The starting design was a nanobody (VHH) modelled against a glutaredoxin domain-containing protein from Saccharomycetales.

Target: MASVTYLKKAQAYIDNNQYFAISKSWCPDCHYLVAILKKYGVLNKFEILELDKLKDQKEAFELEKAFTQLSGRKWVPTIWANGKYFGTEQDLKKYESLDQTEEIFKKNGLL

Starting design: EVQLVESGGGVVQPGGSLRLSCAASGFTFSSHTLYWYRQAAGIERELIAAINSLGYAAYVDSVKGRFTISRDNSENTMYLQMNSLRAEDTGLYYCATRDSRDSYRDIEYWGQGTLVTVSS

The two are predicted to dock like this:
Amino acid sequence: MASVTYLKKAQAYIDNNQYFAISKSWCPDCHYLVAILKKYGVLNKFEILELDKLKDQKEAFELEKAFTQLSGRKWVPTIWANGKYFGTEQDLKKYESLDQTEEIFKKNGLL
Amino acid sequence: EVQLVESGGGVVQPGGSLRLSCAASGFTFSSHTLYWYRQAAGIERELIAAINSLGYAAYVDSVKGRFTISRDNSENTMYLQMNSLRAEDTGLYYCATRDSRDSYRDIEYWGQGTLVTVSS
Repeated sequence: MASVTYLKKAQAYIDNNQYFAISKSWCPDCHYLVAILKKYGVLNKFEILELDKLKDQKEAFELEKAFTQLSGRKWVPTIWANGKYFGTEQDLKKYESLDQTEEIFKKNGLL
Repeated sequence: EVQLVESGGGVVQPGGSLRLSCAASGFTFSSHTLYWYRQAAGIERELIAAINSLGYAAYVDSVKGRFTISRDNSENTMYLQMNSLRAEDTGLYYCATRDSRDSYRDIEYWGQGTLVTVSS
């Protein structure tokens, strides 16, 4: 269970960035996310927090617990759009296989 | 039965290259994320590279730009190309796997390891 302090910090990342994701630099699924965002020309619209690269790793651990509570799942990458849970790279993989990614991005204001 | 068998280790001079292979069987190779770990004497195993089922790769900073992970799903084999080898790369190299749908699950399967020695 995440502290109120870290729930507020995590929510601020989500609320202050129209398109936000948590990530880890060693995670190949997170590299897939970046590749998809580049493919559609929208990478520059995202704030991507690399949790493993934060200076204070005790804080990173607590933030990850907070993001986990907010999304309901401990997972990287996890994506929020317009202040709301959007999904993970697994959702993007599905959209790509069905040729739906452009439509989904348009519905969320990315395109 | 899940099996992971590493090969390609050996003795090499600093600045040299080695290519490691991991032959896999007993599971659906193409659906799994695959990992290389290494272990130097007296140290815990450390992740060095990973490649997911779609072929996307990630590396820790200490090997980025020098090591390349790849996979050949038709041969059920993962590779690690190691260039510009340094003394600190010496260690036992393990391939490992888990279900690609669960990035936080502990590694379930390990190979036996292949020894890489970088010495002048």

All structures and outcomes here are computed predictions, and none was measured in a laboratory. Residues are numbered sequentially along each chain, without an antibody scheme.

CDR2 sat against a target helix. Binder A50, N52, Y56 and A58 surrounded target P28, and binder L54 lay against target Y32 and K93. From the framework, L47 rested on target W26 and D61 formed a salt bridge with target K53. In CDR3, S103 and Y104 met the target loop around W75, with Y104 also hydrogen-bonding to target E64. Each variant was built from and compared with the reference, the best design up to that point.

## Variant 1: I51R

The CDR2 mutation I51R sharply reduced predicted binding. I51 had only grazed target P28, yet the variant could not be placed confidently. That slight contact does not explain the loss; the isoleucine may instead have supported the shape of CDR2.

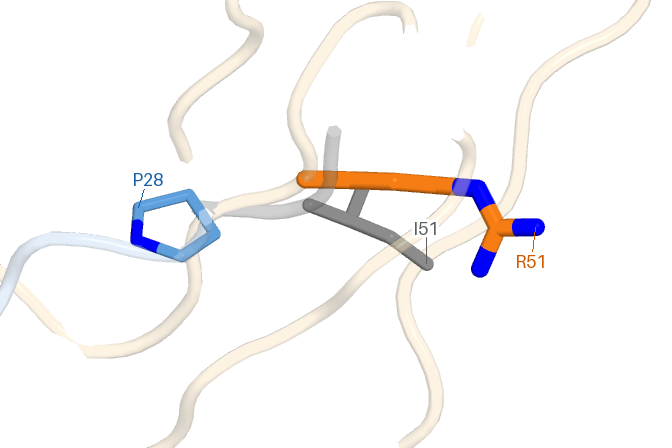
I51R near target P28, with the old side chain gray, the new one orange and target residues blue. Dashes in these pictures mark polar contacts in a single prediction; the text goes by what most predictions agree on, which may be fewer bonds.

## Variant 2: Y56I and D99N

Together, Y56I in CDR2 and D99N in CDR3 were strongly disfavored by the calculation. Y56 had packed against target P28, H31, Y32 and A35, whereas D99 had no consistent partner. No reliable pose emerged. The tyrosine was the likelier cause, though this pair alone could not show it.

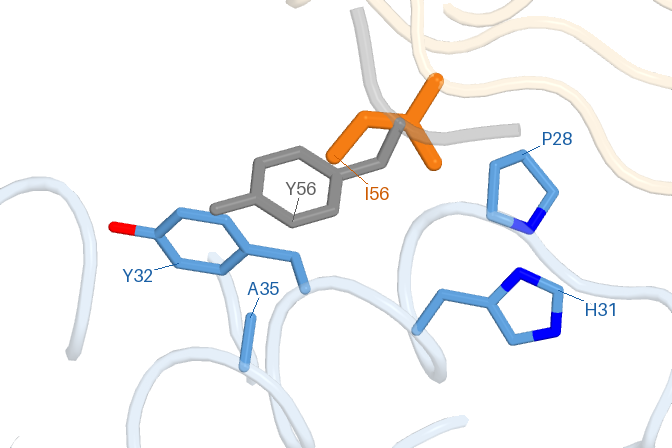
Y56I with target P28, H31, Y32 and A35.

## Variant 3: A57L

A57L in CDR2 had a negative predicted effect. The alanine had made a backbone hydrogen bond to target H31, and with leucine the binder's placement became uncertain. Leucine offers the same backbone groups, so its longer side chain may have disturbed the local fit.

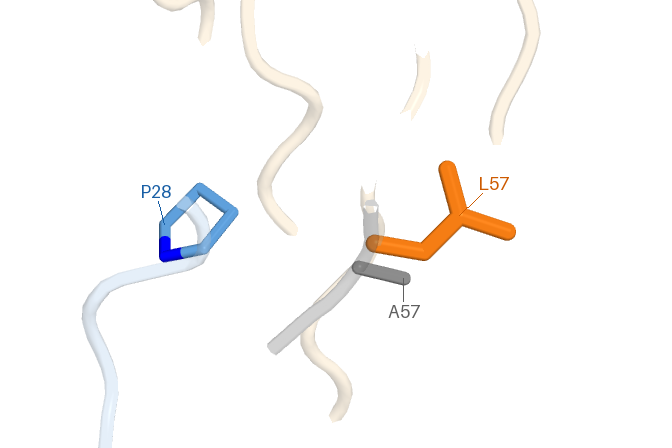
A57L near target P28.

## Variant 4: Y56V

With Y56V, predicted binding was greatly reduced, and no dependable complex was found. A short, branched valine probably could not cover the helix from target P28 to A35 as the tyrosine ring had.

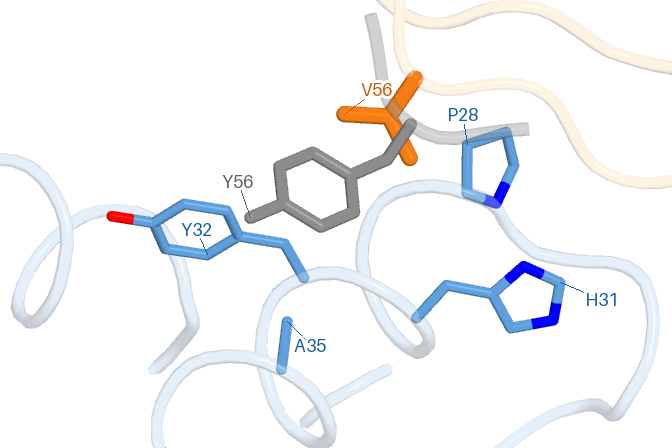
Y56V beside target P28, H31, Y32 and A35.

## Variant 5: R101I

R101I in CDR3 left predicted binding essentially unchanged. The arginine had brushed target W75 and Q90, and isoleucine found no lasting contact, suggesting that this side chain contributed little. The reference kept R101.

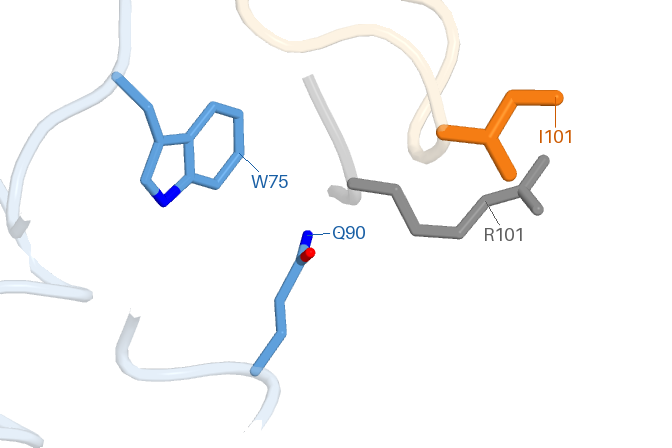
R101I with target W75 and Q90.

## Variant 6: Y56W

The calculation strongly disfavored Y56W. The tyrosine's seat on the target helix gave way to an uncertain pose. Aromatic character alone was apparently insufficient: tryptophan is bulkier, differently shaped and lacks the hydroxyl.

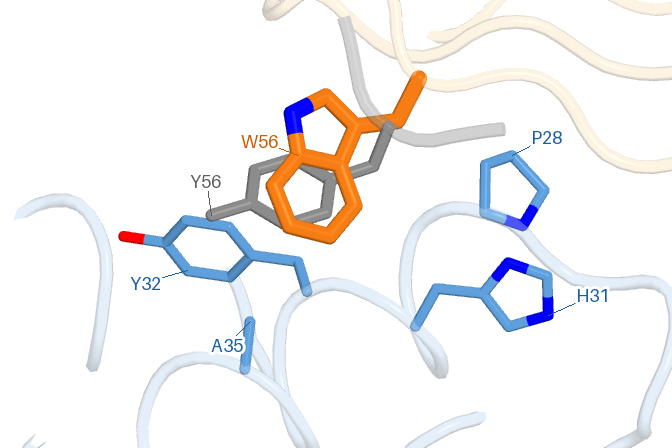
Y56W beside target P28, H31, Y32 and A35.

## Variant 7: Y56I

On its own, Y56I had a large negative predicted effect. Again the binder could not be placed reliably, so D99N was not needed for a loss like that in variant 2. Isoleucine is hydrophobic, but presumably could not reproduce the ring's broad, flat contact.

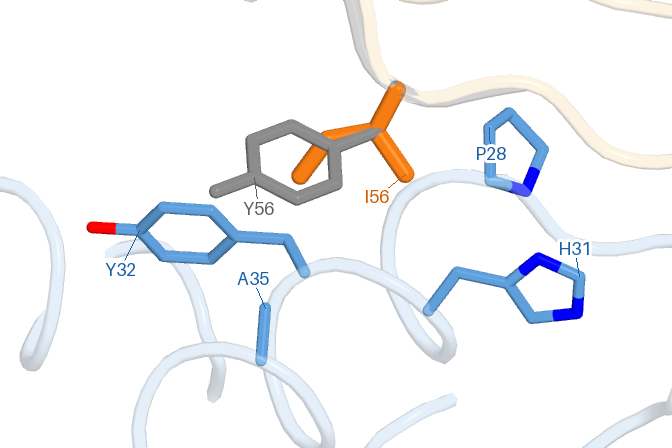
Y56I laid onto the earlier design's pose, with target P28, H31, Y32 and A35.

## Variant 8: A58G

The CDR2 mutation A58G greatly improved predicted binding, and this variant became the reference. Alanine had pressed against target W26, C27 and P28, while glycine only skimmed target W26, P28 and H31. Lighter contact does not itself explain a gain. Removing the methyl group may have relieved crowding, or glycine's backbone freedom may have let CDR2 settle better.

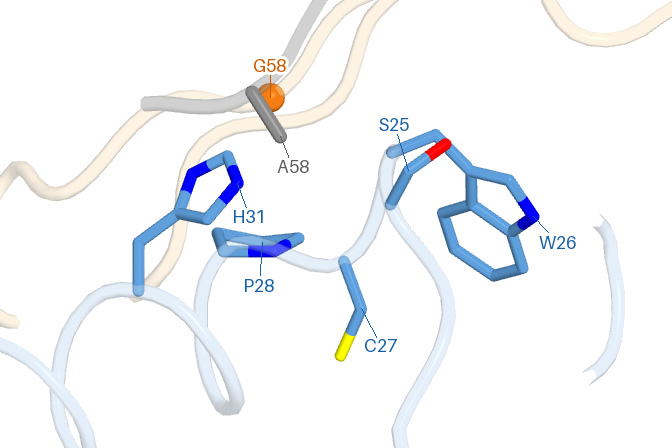
A58G with target S25, W26, C27, P28 and H31.

## Variant 9: N52Y

Against the new reference, N52Y in CDR2 was strongly disfavored by the calculation. N52 had rested on target P28 and hydrogen-bonded to target D29, and the variant had no trustworthy pose. Tyrosine was probably too large to preserve that close polar contact.

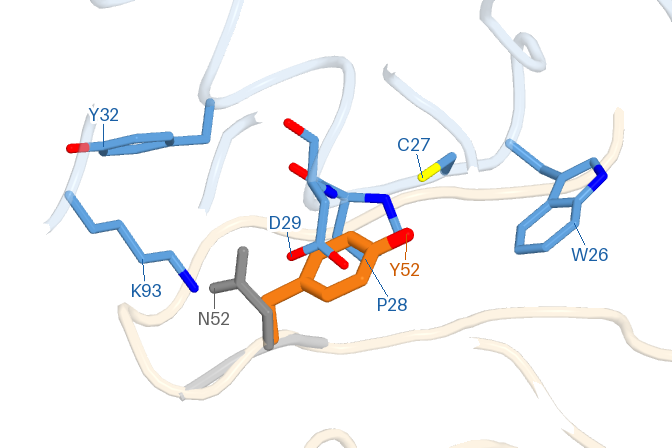
N52Y laid onto the earlier design's pose, with target W26, C27, P28, D29, Y32 and K93.

## Variant 10: N52D

N52D reduced predicted binding by a wide margin and left the pose unresolved. Aspartate is about the size of asparagine, which points to chemistry as the cause. It removes the amide hydrogen-bond donor and would put a negative charge beside the acidic target D29.

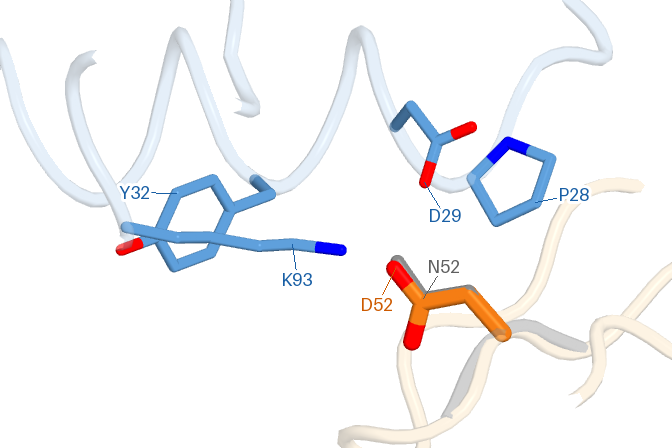
N52D laid onto the earlier design's pose, with target P28, D29, Y32 and K93.

## Variant 11: S53T and Y56I

The predicted effect of combining S53T and Y56I in CDR2 was negative. Like serine, T53 made only glancing contact with target K93. I56 still met target P28 and Y32 but no longer packed against H31 or A35, while binder S100 gained a backbone hydrogen bond to target Q90. Poorer coverage of the helix plausibly caused the loss, although S53T was not tested alone.

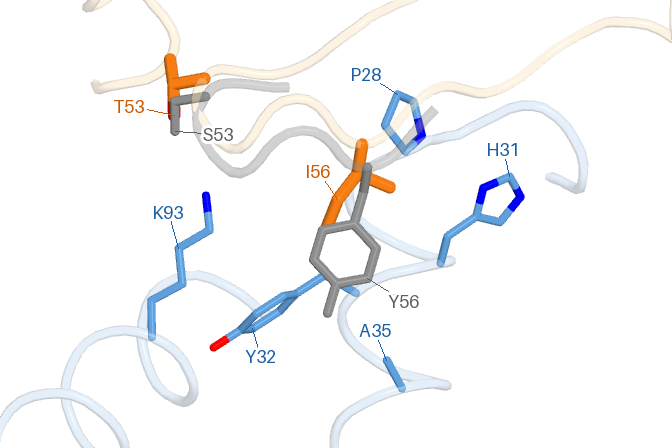
S53T and Y56I with target P28, H31, Y32, A35 and K93.

## Variant 12: Y104W

Predicted binding was about the same with Y104W in CDR3. In this reference's model, Y104 only lightly touched target K74 and W75, and tryptophan was similarly loose against target R73 and K74. The larger ring offered no evident advantage, and Y104 stayed.

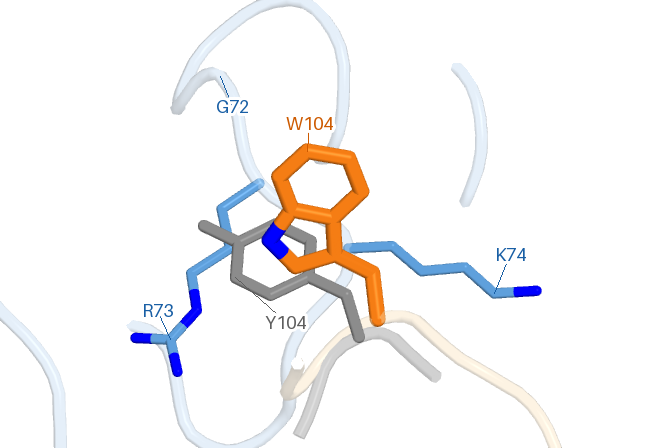
Y104W near target G72, R73 and K74.

## Variant 13: D102K

D102K in CDR3 was favored by the calculation and carried forward. The aspartate had lacked a steady partner, whereas K102 made a backbone hydrogen bond to target Q90. Binder S100 and S103 gained backbone hydrogen bonds to target Q90 and R73, respectively, and binder R105 formed a salt bridge with target D29. Since the lysine bonded through its backbone, the charge reversal may have acted by repositioning the loop.

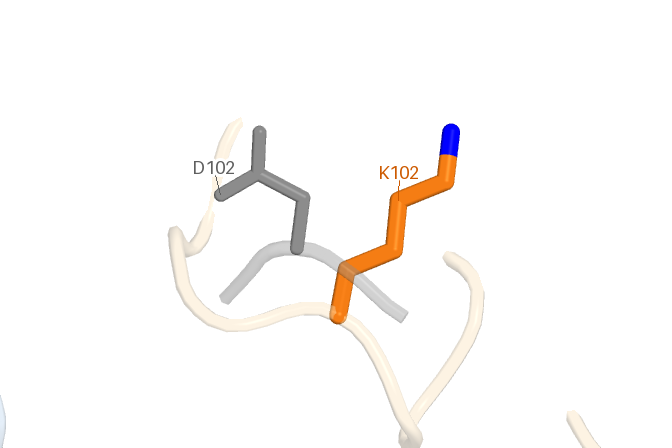
D102K, with no target residue close enough to be drawn.

## Variant 14: A57V and R105D

A57V in CDR2 and R105D in CDR3 together improved predicted binding, and both entered the reference. V57 kept the backbone hydrogen bond to target H31. R105 had paired with target D29, lain against W75 and hydrogen-bonded to the V76 backbone. D105 instead packed against target K74 and formed a salt bridge with it.

Binder R98 now rested on target W75, and binder S100 and K102 gained backbone hydrogen bonds to target R73. The bonds from K102 to target Q90 and from S103 to target R73 were lost. An acidic residue plausibly suited this basic target loop, but neither mutation was isolated, so the gain belongs to the pair.

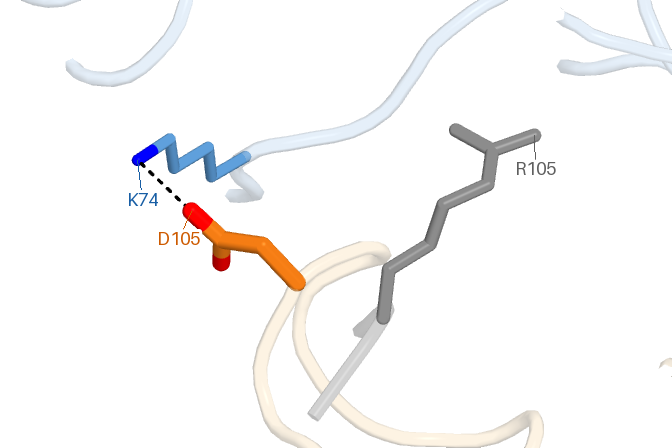
R105D beside target K74, with the old binder laid onto the new pose.

## Variant 15: L54Q

L54Q in CDR2 reduced predicted binding. Glutamine preserved the packing against target Y32 and K93 and added a hydrogen bond to K93. However, CDR3 lost the salt bridge from R98 to target D29, along with backbone hydrogen bonds from S100 to target Q90 and from Y104 to target K74. The nonpolar leucine may have held the binder in an orientation that better served CDR3.

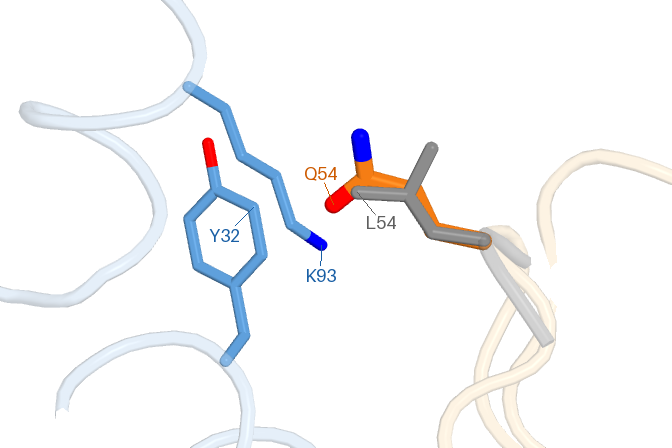
L54Q with target Y32 and K93.

## Variant 16: Y56A

For Y56A, the predicted effect was strongly negative. Of the tyrosine's contacts along the helix, only a faint touch on target P28 remained. Binder L54 also lost its packing against target Y32, and binder S100 and K102 lost their backbone bonds to target R73. The ring therefore seemed to steady the interface well beyond its own site.

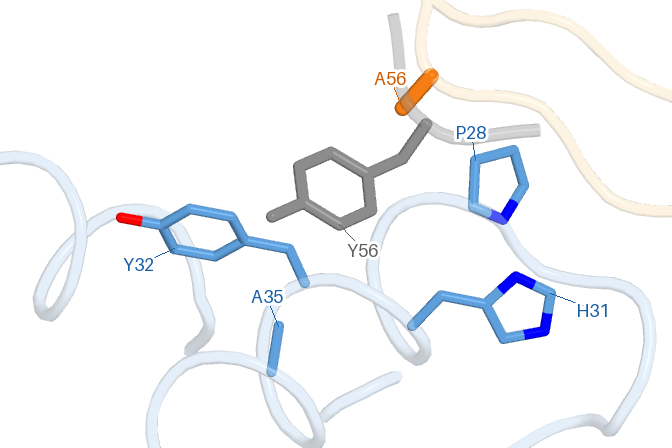
Y56A beside target P28, H31, Y32 and A35.

## The final design and the target's preferences

The best design was variant 14, carrying A57V, A58G, D102K and R105D. Its interface was modelled confidently, and its predicted binding was greatly improved over the start.

Final design: EVQLVESGGGVVQPGGSLRLSCAASGFTFSSHTLYWYRQAAGIERELIAAINSLGYVGYVDSVKGRFTISRDNSENTMYLQMNSLRAEDTGLYYCATRDSRKSYDDIEYWGQGTLVTVSS

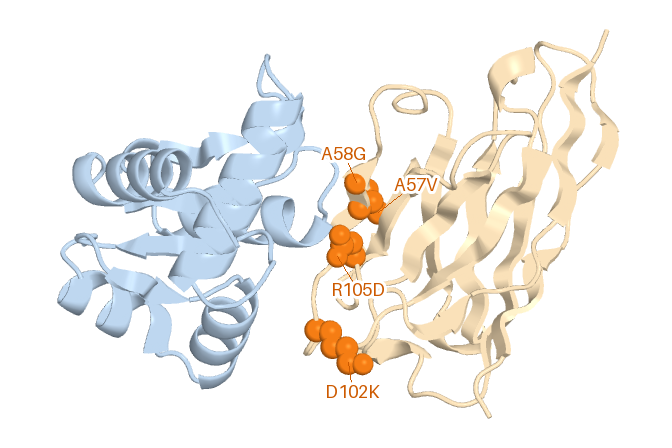
The final complex, with the target pale blue, the binder pale orange and side chains that differ from the start as orange spheres.

The predictions favored a close CDR2 fit around target P28: tyrosine at binder position 56 to span the helix, asparagine at 52 to bond with target D29, leucine at 54 against target Y32 and K93, and glycine at 58. Position 57 bonded through its backbone, and valine was accommodated there alongside R105D. Framework L47 and D61 still met target W26 and K53 but were never varied.

In CDR3, the favored arrangement had lysine at 102, backbone hydrogen bonds to target R73 and Q90, and complementary charges, with binder R98 at target D29 and binder D105 at target K74. Binder Y104 packed broadly in the final model and hydrogen-bonded to target K24 and E64, although tryptophan had been neutral in an earlier reference.

The calculations argued against every replacement tried for binder Y56, a bulky or acidic residue at 52, arginine at 51, leucine at 57 and glutamine at 54. They favored keeping CDR2's fit to the helix while CDR3 engaged the target's basic loop through backbone bonds and charge pairing.